Scientist: A tyrosine on one helix of our target, bacterial phosphopantetheine adenylyltransferase, meets two strands of a 76-residue minibinder.

The target reads: MKRALTPGTFDPITSGHLDVITRAAQLVDEVVVAVAASPKKQPLFSLEERADLVCQATKHLSNVRVVPFDDLLVDFAEKMGATVVIKGLRAITDFEYEFQMTALNYQLNQALETLFIMSPPQYMYLSSSIVREIASLGGDVAQFVPECVNEALLKKFSA

The starting binder reads: GDFDKLTAKELKELLRKIIEKIKNSEPGERLTVNFLGMDVSFQYFDDDNGDDDDFLVKVIDEDGDEIYVFPIPINQ

This is the structural model for those sequences.
């Protein structure tokens, strides 16, 4: 059994995230989408909302499950029986941060590998932050997010 | 301190102490934890990269000079 983690805050999940998850699901036997609690970051959606949106966006993928976590990533990977972390690589990626995080995680557990999937051109500049910003200003984000996320954003900003 | 010489267990313990200290603090604040009988001084900063809002920890010496930099795990 090859199991991968795809970690993130997912506030919210975007079409760029879904692309990475979908491609990861083709490379391994199971993908665990690890939704970070991240209370210090004060996310727009609650942990429950974020996990539910990821579930809805990935329900068509038979080998993907969604699990919230609030532990060190390496310890959570061990709990899940995952040996690889798969992350997207985009133009907005802080490569220095990602390299440092990879080195730290390797020092904490040398059995855990990190792989990066190069995002296609249409998602190279897509982030949850820009999606939240456009939606908060009344902009249309339907092309950048799963349908369930678009509906959730409309509801969040109509109140 | 020499973080290259820490075991994986010791490094996890240090990270957990730093994370706990950060919970009730503001970015940029000079903070200290005691670890292995030594005071480890650090600051942390919001790494505002537009997608996964992460923090960087900068361990500093007595003069405030950066001696080691590492990320805080995303779930913290």
């Amino acid at each position: 059994m090859k199991r991968a983690l795809t970690p993130g805050t997912f506030d919210p999940i975007t079409s760029g995230h879904l692309d990475v998850i979908t491609r990861a699901a083709q490379l391994v036997d199971e993908v665990v989408v690890a939704v970070a609690a991240s209370p210090k970051k004060q996310p727009l959606f609650s942990l429950e909302e974020r996990a539910d949106l990821v579930c809805q966006a990935t329900k068509h993928l038979s080998n993907v499950r969604v699990v919230p976590f609030d532990d060190l990533l390496v310890d959570f990977a061990e709990k899940m029986g995952a040996t690889v972390v798969i992350k997207g690589l985009r133009a907005i990626t802080d490569f220095e941060y990602e390299f440092q995080m990879t080195a730290l995680n390797y020092q904490l557990n040398q059995a855990l590998e990190t792989l990066f999937i190069m995002s296609p051109p249409q998602y190279m500049y897509l982030s949850s932050s820009i999606v939240r910003e456009i939606a908060s200003l009344g902009g249309d984000v339907a092309q950048f997010v799963p349908e369930c996320v678009n509906e959730a954003l409309l509801k969040k900003f109509s109140a | 301190g020499d973080f290259d010489k820490l075991t994986a267990k010791e490094l996890k313990e240090l990270l957990r102490k730093i994370i706990e200290k950060i919970k009730n603090s503001e970015p940029g604040e000079r903070l200290t934890v005691n670890f292995l009988g030594m005071d480890v001084s650090f600051q942390y900063f919001d790494d505002d990269n537009g997608d996964d809002d992460d923090f960087l920890v900068k361990v500093i010496d007595e003069d405030g000079d950066e001696i080691y930099v590492f990320p805080i795990p995303i779930n913290q």

Colleague: All structures and binding outcomes here are computational estimates, and none has been measured. Mutations are always in the binder, and each variant builds on the incumbent, the best design so far.

Scientist: First comes lysine in place of both Leu11 and Arg16, arginine in place of Asp54, and tyrosine in place of Phe55. On the target, the helical pair touches Leu108 and Asp75, respectively, and the strand pair Tyr97 and Lys40. Does this strengthen the hold?

Colleague: Yes, predicted binding strengthens greatly, making this the incumbent. Arg54 packs against target Tyr97 and forms a salt bridge with Glu98, while Lys11 hydrogen-bonds to target Gln107. The charge pairing plausibly helps, though four mutations share the credit.

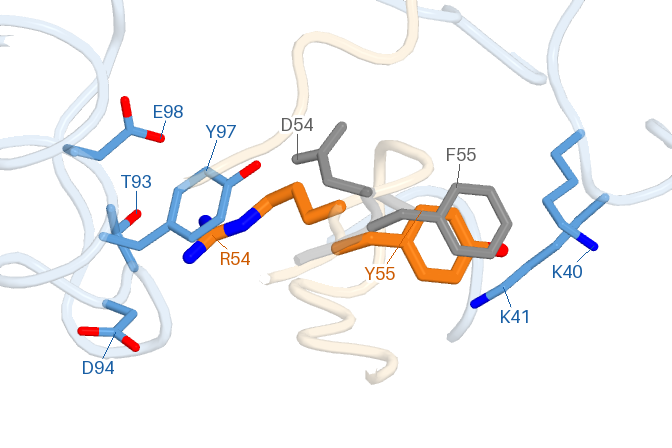
Arginine in place of Asp54 and tyrosine in place of Phe55 near target Lys40, Tyr97 and Glu98, with old side chains gray, new ones orange and target residues blue. Each close-up shows one of several predicted models, with close polar atoms joined by dashes; the text counts only contacts that most of the models share.

Scientist: What would you anticipate from aspartate in place of Gly50 and Arg54, valine in place of Pro73, and arginine in place of Asn75? The originals contact target Ser129, Glu98, Met101 and Phe69, in that order.

Colleague: A steep predicted decline. Asp54 has no stable partner, and the binder's loop loses bonds to target Ser129, Arg90 and Thr9. That loop may need glycine's flexibility.

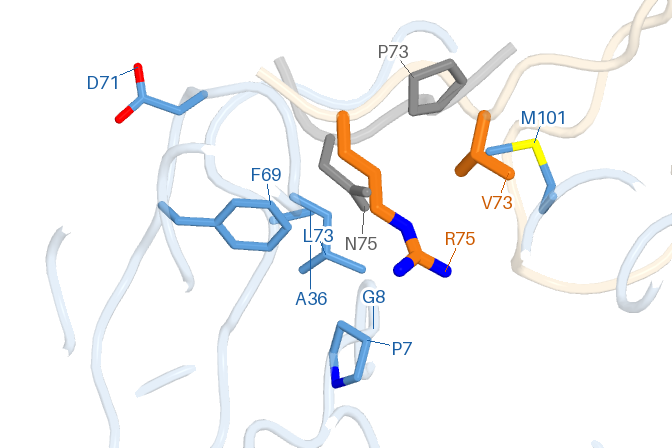
Arginine in place of Asn75 and valine in place of Pro73, near target Ala36, Phe69 and Met101.

Scientist: Is binding preserved with histidine in place of Lys12, tryptophan in place of Asp48, asparagine in place of Asp51, and isoleucine in place of Arg54? Those now pair with target Asp75, Lys41, Arg90 and Glu98.

Colleague: No, predicted binding is sharply reduced, and no reliable arrangement emerges. Removing four salt bridges together is a likely cause.

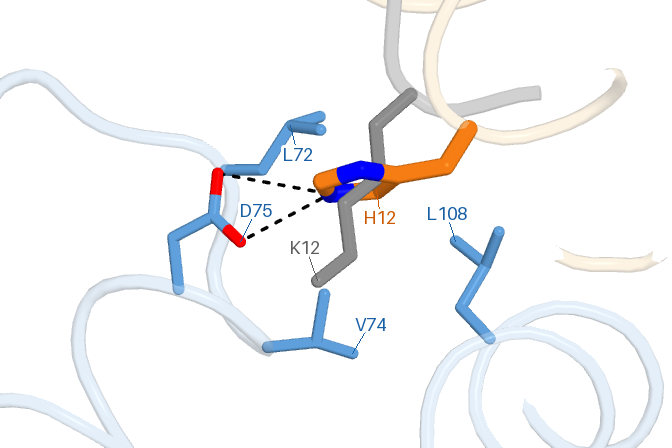
Histidine in place of Lys12, near target Leu72, Asp75 and Leu108.

Scientist: Arg54 touches target Tyr97 and Glu98. How does aspartate in place of Arg54, alone, affect the favourability of binding?

Colleague: It drops greatly in the prediction. Asp54 still rests against the tyrosine, but the salt bridge disappears. An acid probably sits poorly near target Asp94 and Glu98.

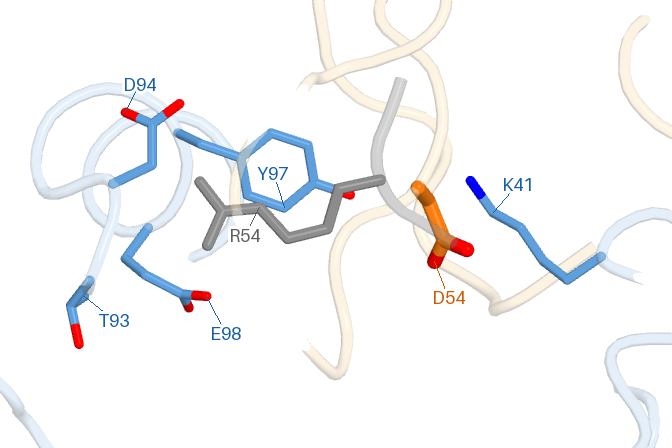
Aspartate in place of Arg54, near target Asp94, Tyr97 and Glu98.

Scientist: What's your verdict on proline in place of Leu15, valine in place of Arg54, aspartate in place of Leu56, and lysine in place of Ile74? Leu15 meets target Leu104 and Leu108, the middle two meet target Tyr97, and Ile74 grazes target Lys40.

Colleague: Strongly unfavourable, as computed, and the binder can't be placed with confidence. Proline may disrupt the helix, while the strand loses both a positive charge and a hydrophobic leucine.

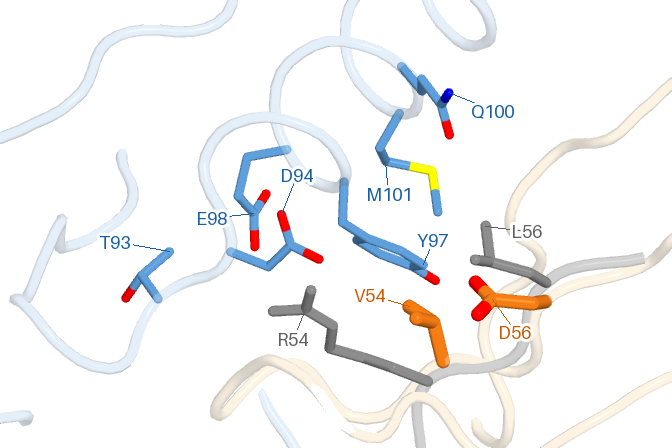
Valine in place of Arg54 and aspartate in place of Leu56, overlaid on the earlier pose near target Tyr97 and Glu98.

Scientist: The binder's loop residue Asp47 lies against target Tyr97, close to Asp94. Would tyrosine in place of Asp47 bind more weakly or more strongly?

Colleague: More strongly, by prediction, so it becomes the incumbent. Tyr47 keeps the contact with target Tyr97. Relief of repulsion between the two aspartates probably helps, perhaps along with aromatic packing.

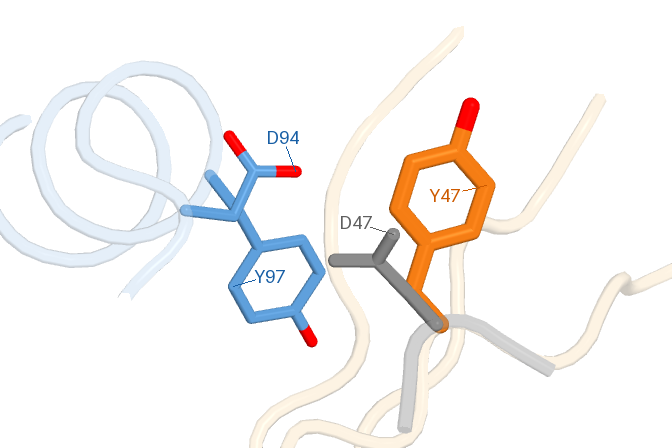
Tyrosine in place of Asp47, near target Asp94 and Tyr97.

Scientist: Take valine in place of Leu15, proline in place of Gly50, and arginine in place of Asn75 and Gln76. The first three touch the target's Leu104 and Leu108 patch, Ser129 and Ala36; Gln76 has no regular partner. Does the grip tighten?

Colleague: No, modelled binding gets much weaker. Val15 shifts to target Leu72, the helix loses contacts with target Leu108, and Pro50 drops the hydrogen bonds to target Ser129. Proline's missing backbone NH may contribute.

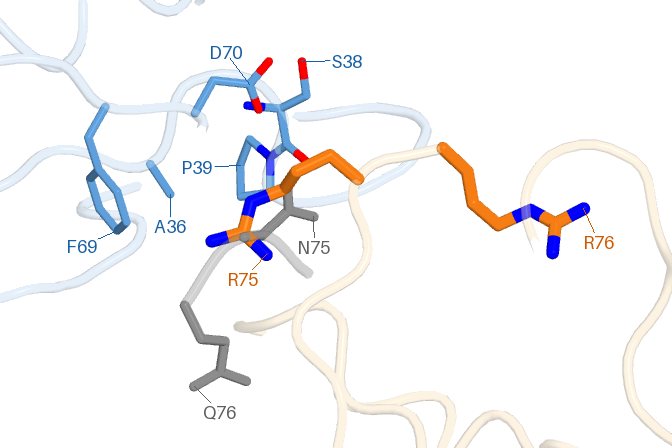
Arginine in place of Asn75 and Gln76 near target Ser38 and Pro39, with the old binder overlaid on the new pose.

Scientist: What would you expect from glutamate in place of Lys9, phenylalanine in place of Tyr55, valine in place of Pro73, and asparagine in place of Gln76? Only the middle two have lasting contacts, Tyr55 with target Lys40 and Tyr97, and Pro73 with target Met101.

Colleague: Essentially no predicted change, so the incumbent stays. Phe55 and Val73 keep those contacts, suggesting the hydroxyl and the proline ring are dispensable. Asn76 reaches target Phe69 and Leu73 without evident benefit.

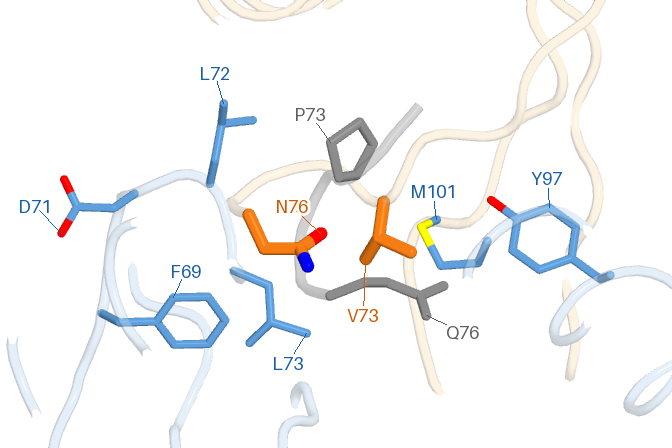
Asparagine in place of Gln76 and valine in place of Pro73 near target Phe69 and Met101, with the old binder overlaid on the new pose.

Scientist: Does binding survive glycine in place of Phe3, threonine in place of Asp51, leucine in place of Asp53, and tyrosine in place of Asn75? Their present target partners include Leu104, Arg90, the Lys40 and Lys41 backbone, and Ala36.

Colleague: It's predicted to fall a long way. Gly3 and Leu53 disengage, and Thr51 trades a salt bridge for packing against target Ile92. Tyr75 finds target Pro7, Gly8 and Lys87, apparently too little compensation.

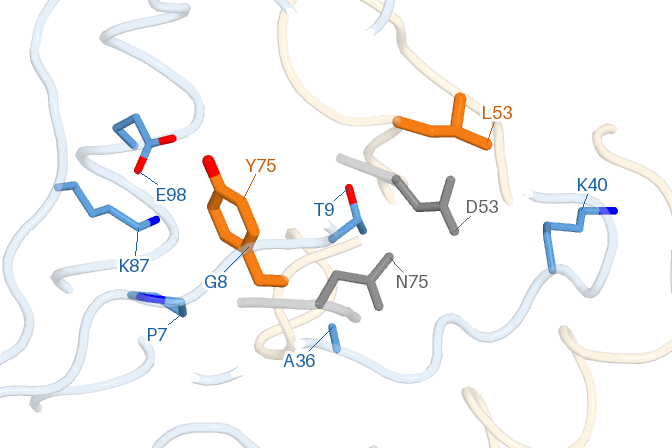
Tyrosine in place of Asn75 and leucine in place of Asp53, near target Pro7, Lys40 and Lys87.

Scientist: Next is glutamine in place of Ser25, lysine in place of Tyr47, tyrosine in place of Arg54, and valine in place of the unengaged Gln76. Ser25's backbone bonds to target Lys40, while Tyr47 and Arg54 touch target Tyr97. How does favourability respond?

Colleague: Computed favourability plunges. Gln25 keeps the backbone bond and Tyr54 hydrogen-bonds to target Asp94, but Lys47 leaves the target's tyrosine. Losing the ring at 47 and the charge at 54 could both matter.

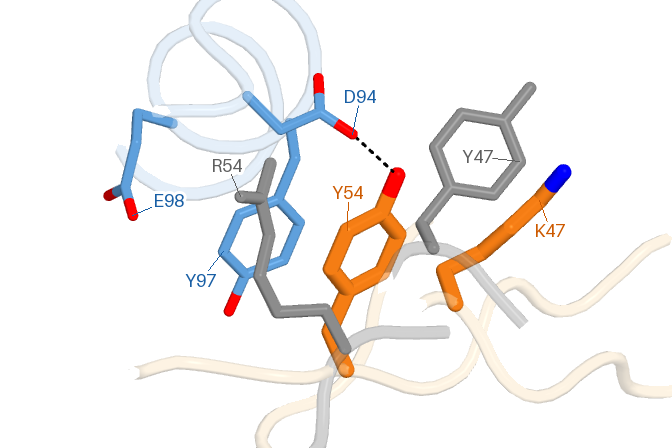
Tyrosine in place of Arg54 and lysine in place of Tyr47, near target Asp94, Tyr97 and Glu98.

Scientist: How would you judge leucine in place of Asp51, threonine in place of Asp52, valine in place of Arg54, and glutamine in place of Pro73? The originals engage target Arg90, Thr9, Tyr97 and Met101.

Colleague: Very unfavourable for predicted binding. Leu51, Val54 and Gln73 all touch target Tyr97, but the two aspartates' bonds vanish. Gathering around the tyrosine seemingly can't replace those polar anchors.

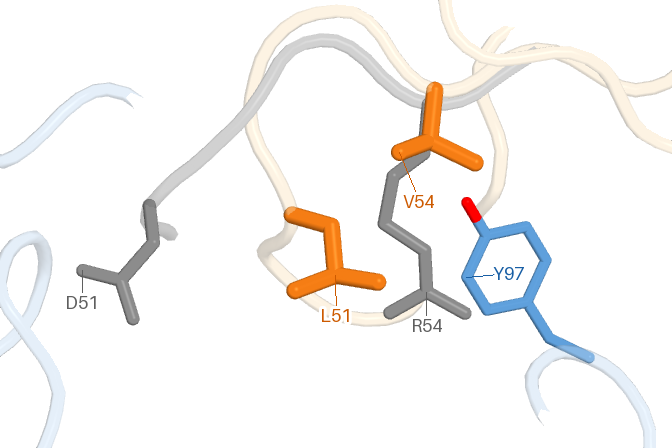
Leucine in place of Asp51 and valine in place of Arg54 near target Tyr97, with the old binder overlaid on the new pose.

Scientist: Consider glycine in place of Lys11, serine in place of Ile19 and Asp48, and arginine in place of Gln76. Lys11 contacts target Gln107 and Leu108, Ile19 brushes target Leu72, and Asp48 pairs with target Lys41. Weaker than the incumbent, or stronger?

Colleague: Far weaker is the prediction, with no trustworthy pose to inspect. Glycine and serine might destabilise the helix, but that is conjecture.

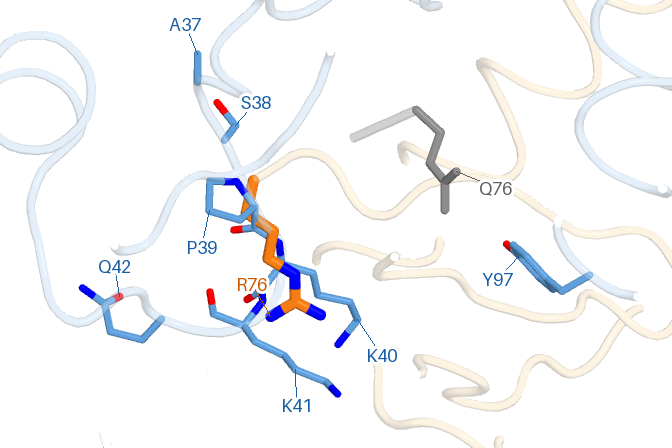
Arginine in place of Gln76, overlaid on the earlier pose near target Ser38, Pro39 and Lys40.

Scientist: Does it help to put threonine in place of Lys11 and Asn49, tryptophan in place of Lys23, and leucine in place of Asp52? Lys11 bonds to target Gln107 and Asp52 to target Thr9; the others only skim the surface.

Colleague: No, expected binding is much weaker. Thr11 keeps its bond and Trp23 settles against target Pro39 and Lys40. However, Leu52 merely packs against target Gly8, and contacts with target Leu104 and Leu108 thin out, which probably outweighs the gains.

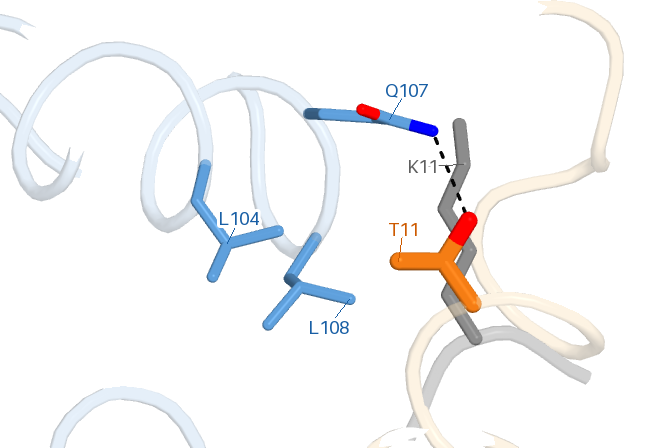
Threonine in place of Lys11, near target Leu104, Gln107 and Leu108.

Scientist: What do you anticipate with leucine in place of Lys11, aspartate in place of Gly50 and Arg54, and asparagine in place of Gln76? The first three currently meet target Gln107, Ser129 and Tyr97.

Colleague: A large computed decline. Leu11 packs against the target's leucine patch, but Asp50 swaps the backbone bonds to target Ser129 for a bond to Ser127. Asp54, already costly alone, is a likely contributor.

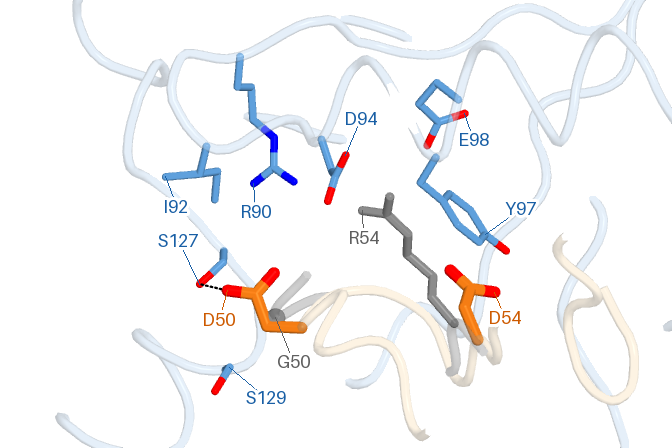
Aspartate in place of Gly50 and Arg54, near target Tyr97, Ser127 and Ser129.

Scientist: In this incumbent, Arg54's only steady contact is target Tyr97. Is binding preserved with just aspartate in place of Arg54?

Colleague: No, it's greatly reduced in the model, although Asp54 both packs against and hydrogen-bonds to that tyrosine. With no steady salt bridge at 54 to lose, I infer that charge matters across this acidic part of the target.

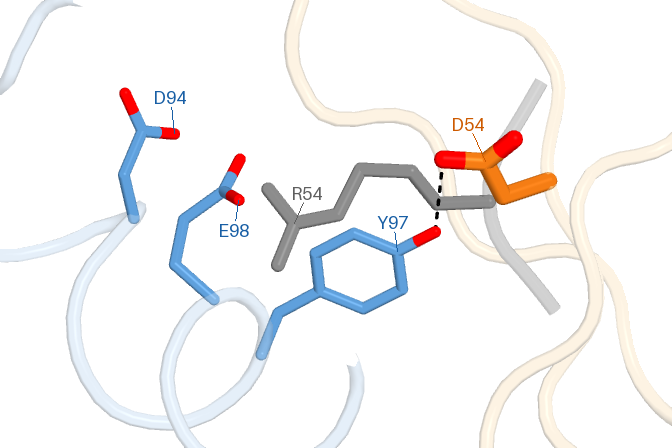
Aspartate in place of Arg54, beside target Asp94, Tyr97 and Glu98.

Scientist: How is favourability affected by isoleucine in place of Leu15, glutamate in place of Met38 and Pro73, and leucine in place of Ile72? Leu15 meets the target's leucine patch, Met38 has no stable contact, Ile72 grazes target Tyr97, and Pro73 rests on target Met101.

Colleague: Predicted favourability goes up, and all four are kept. Ile15 retains the patch, the binder's Leu72 backbone bonds to target Tyr97, and Glu38 stays unengaged. Glu73 gains a salt bridge with target Lys87, perhaps offsetting its closeness to target Glu98. No single mutation can claim the gain.

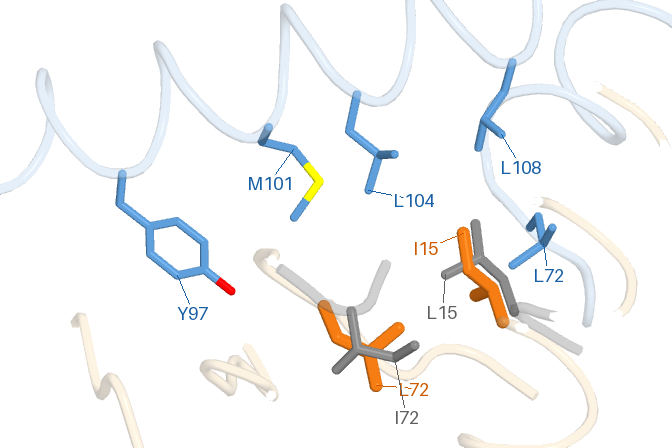
Isoleucine in place of Leu15 and leucine in place of Ile72, near target Tyr97, Met101, Leu104 and Leu108.

Scientist: Which design comes out best overall?

Colleague: That one, predicted to bind far better than the start. It carries Lys11, Ile15, Lys16, Glu38, Tyr47, Arg54, Tyr55, Leu72 and Glu73.

Its sequence reads: GDFDKLTAKEKKELIKKIIEKIKNSEPGERLTVNFLGEDVSFQYFDYDNGDDDRYLVKVIDEDGDEIYVFPLEINQ

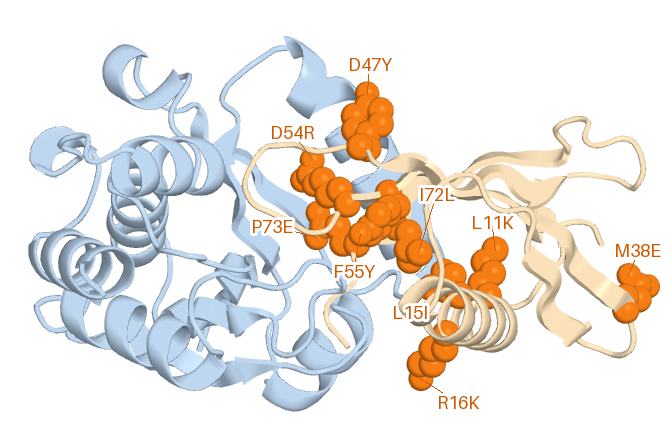
The final complex, with the target pale blue, the binder pale orange and side chains that differ from the start as orange spheres.

Scientist: So what does this target want from a binder?

Colleague: The clearest evidence surrounds target Tyr97 and its acidic neighbours. There the predictions favour arginine at binder position 54 and tyrosine at 47, each beating aspartate in a single mutation.

The rest is inferred from combined mutations. The predictions favour a binder loop with Gly50 against target Ser129, and aspartates at 51, 52 and 53 for target Arg90, Thr9 and the Lys40 backbone. On the binder's helix, they favour leucine or isoleucine at 15 for target Leu104 and Leu108, and lysines at 12 and 16 for target Asp75. Position 55 accepts tyrosine or phenylalanine, and glutamate at 73 can reach target Lys87. They argue against acids at 47 or 54, helix-breaking residues, and replacing the loop's glycine or anchoring aspartates. Charge has to suit its surroundings: aspartate looks valuable at 51 and costly only three residues later.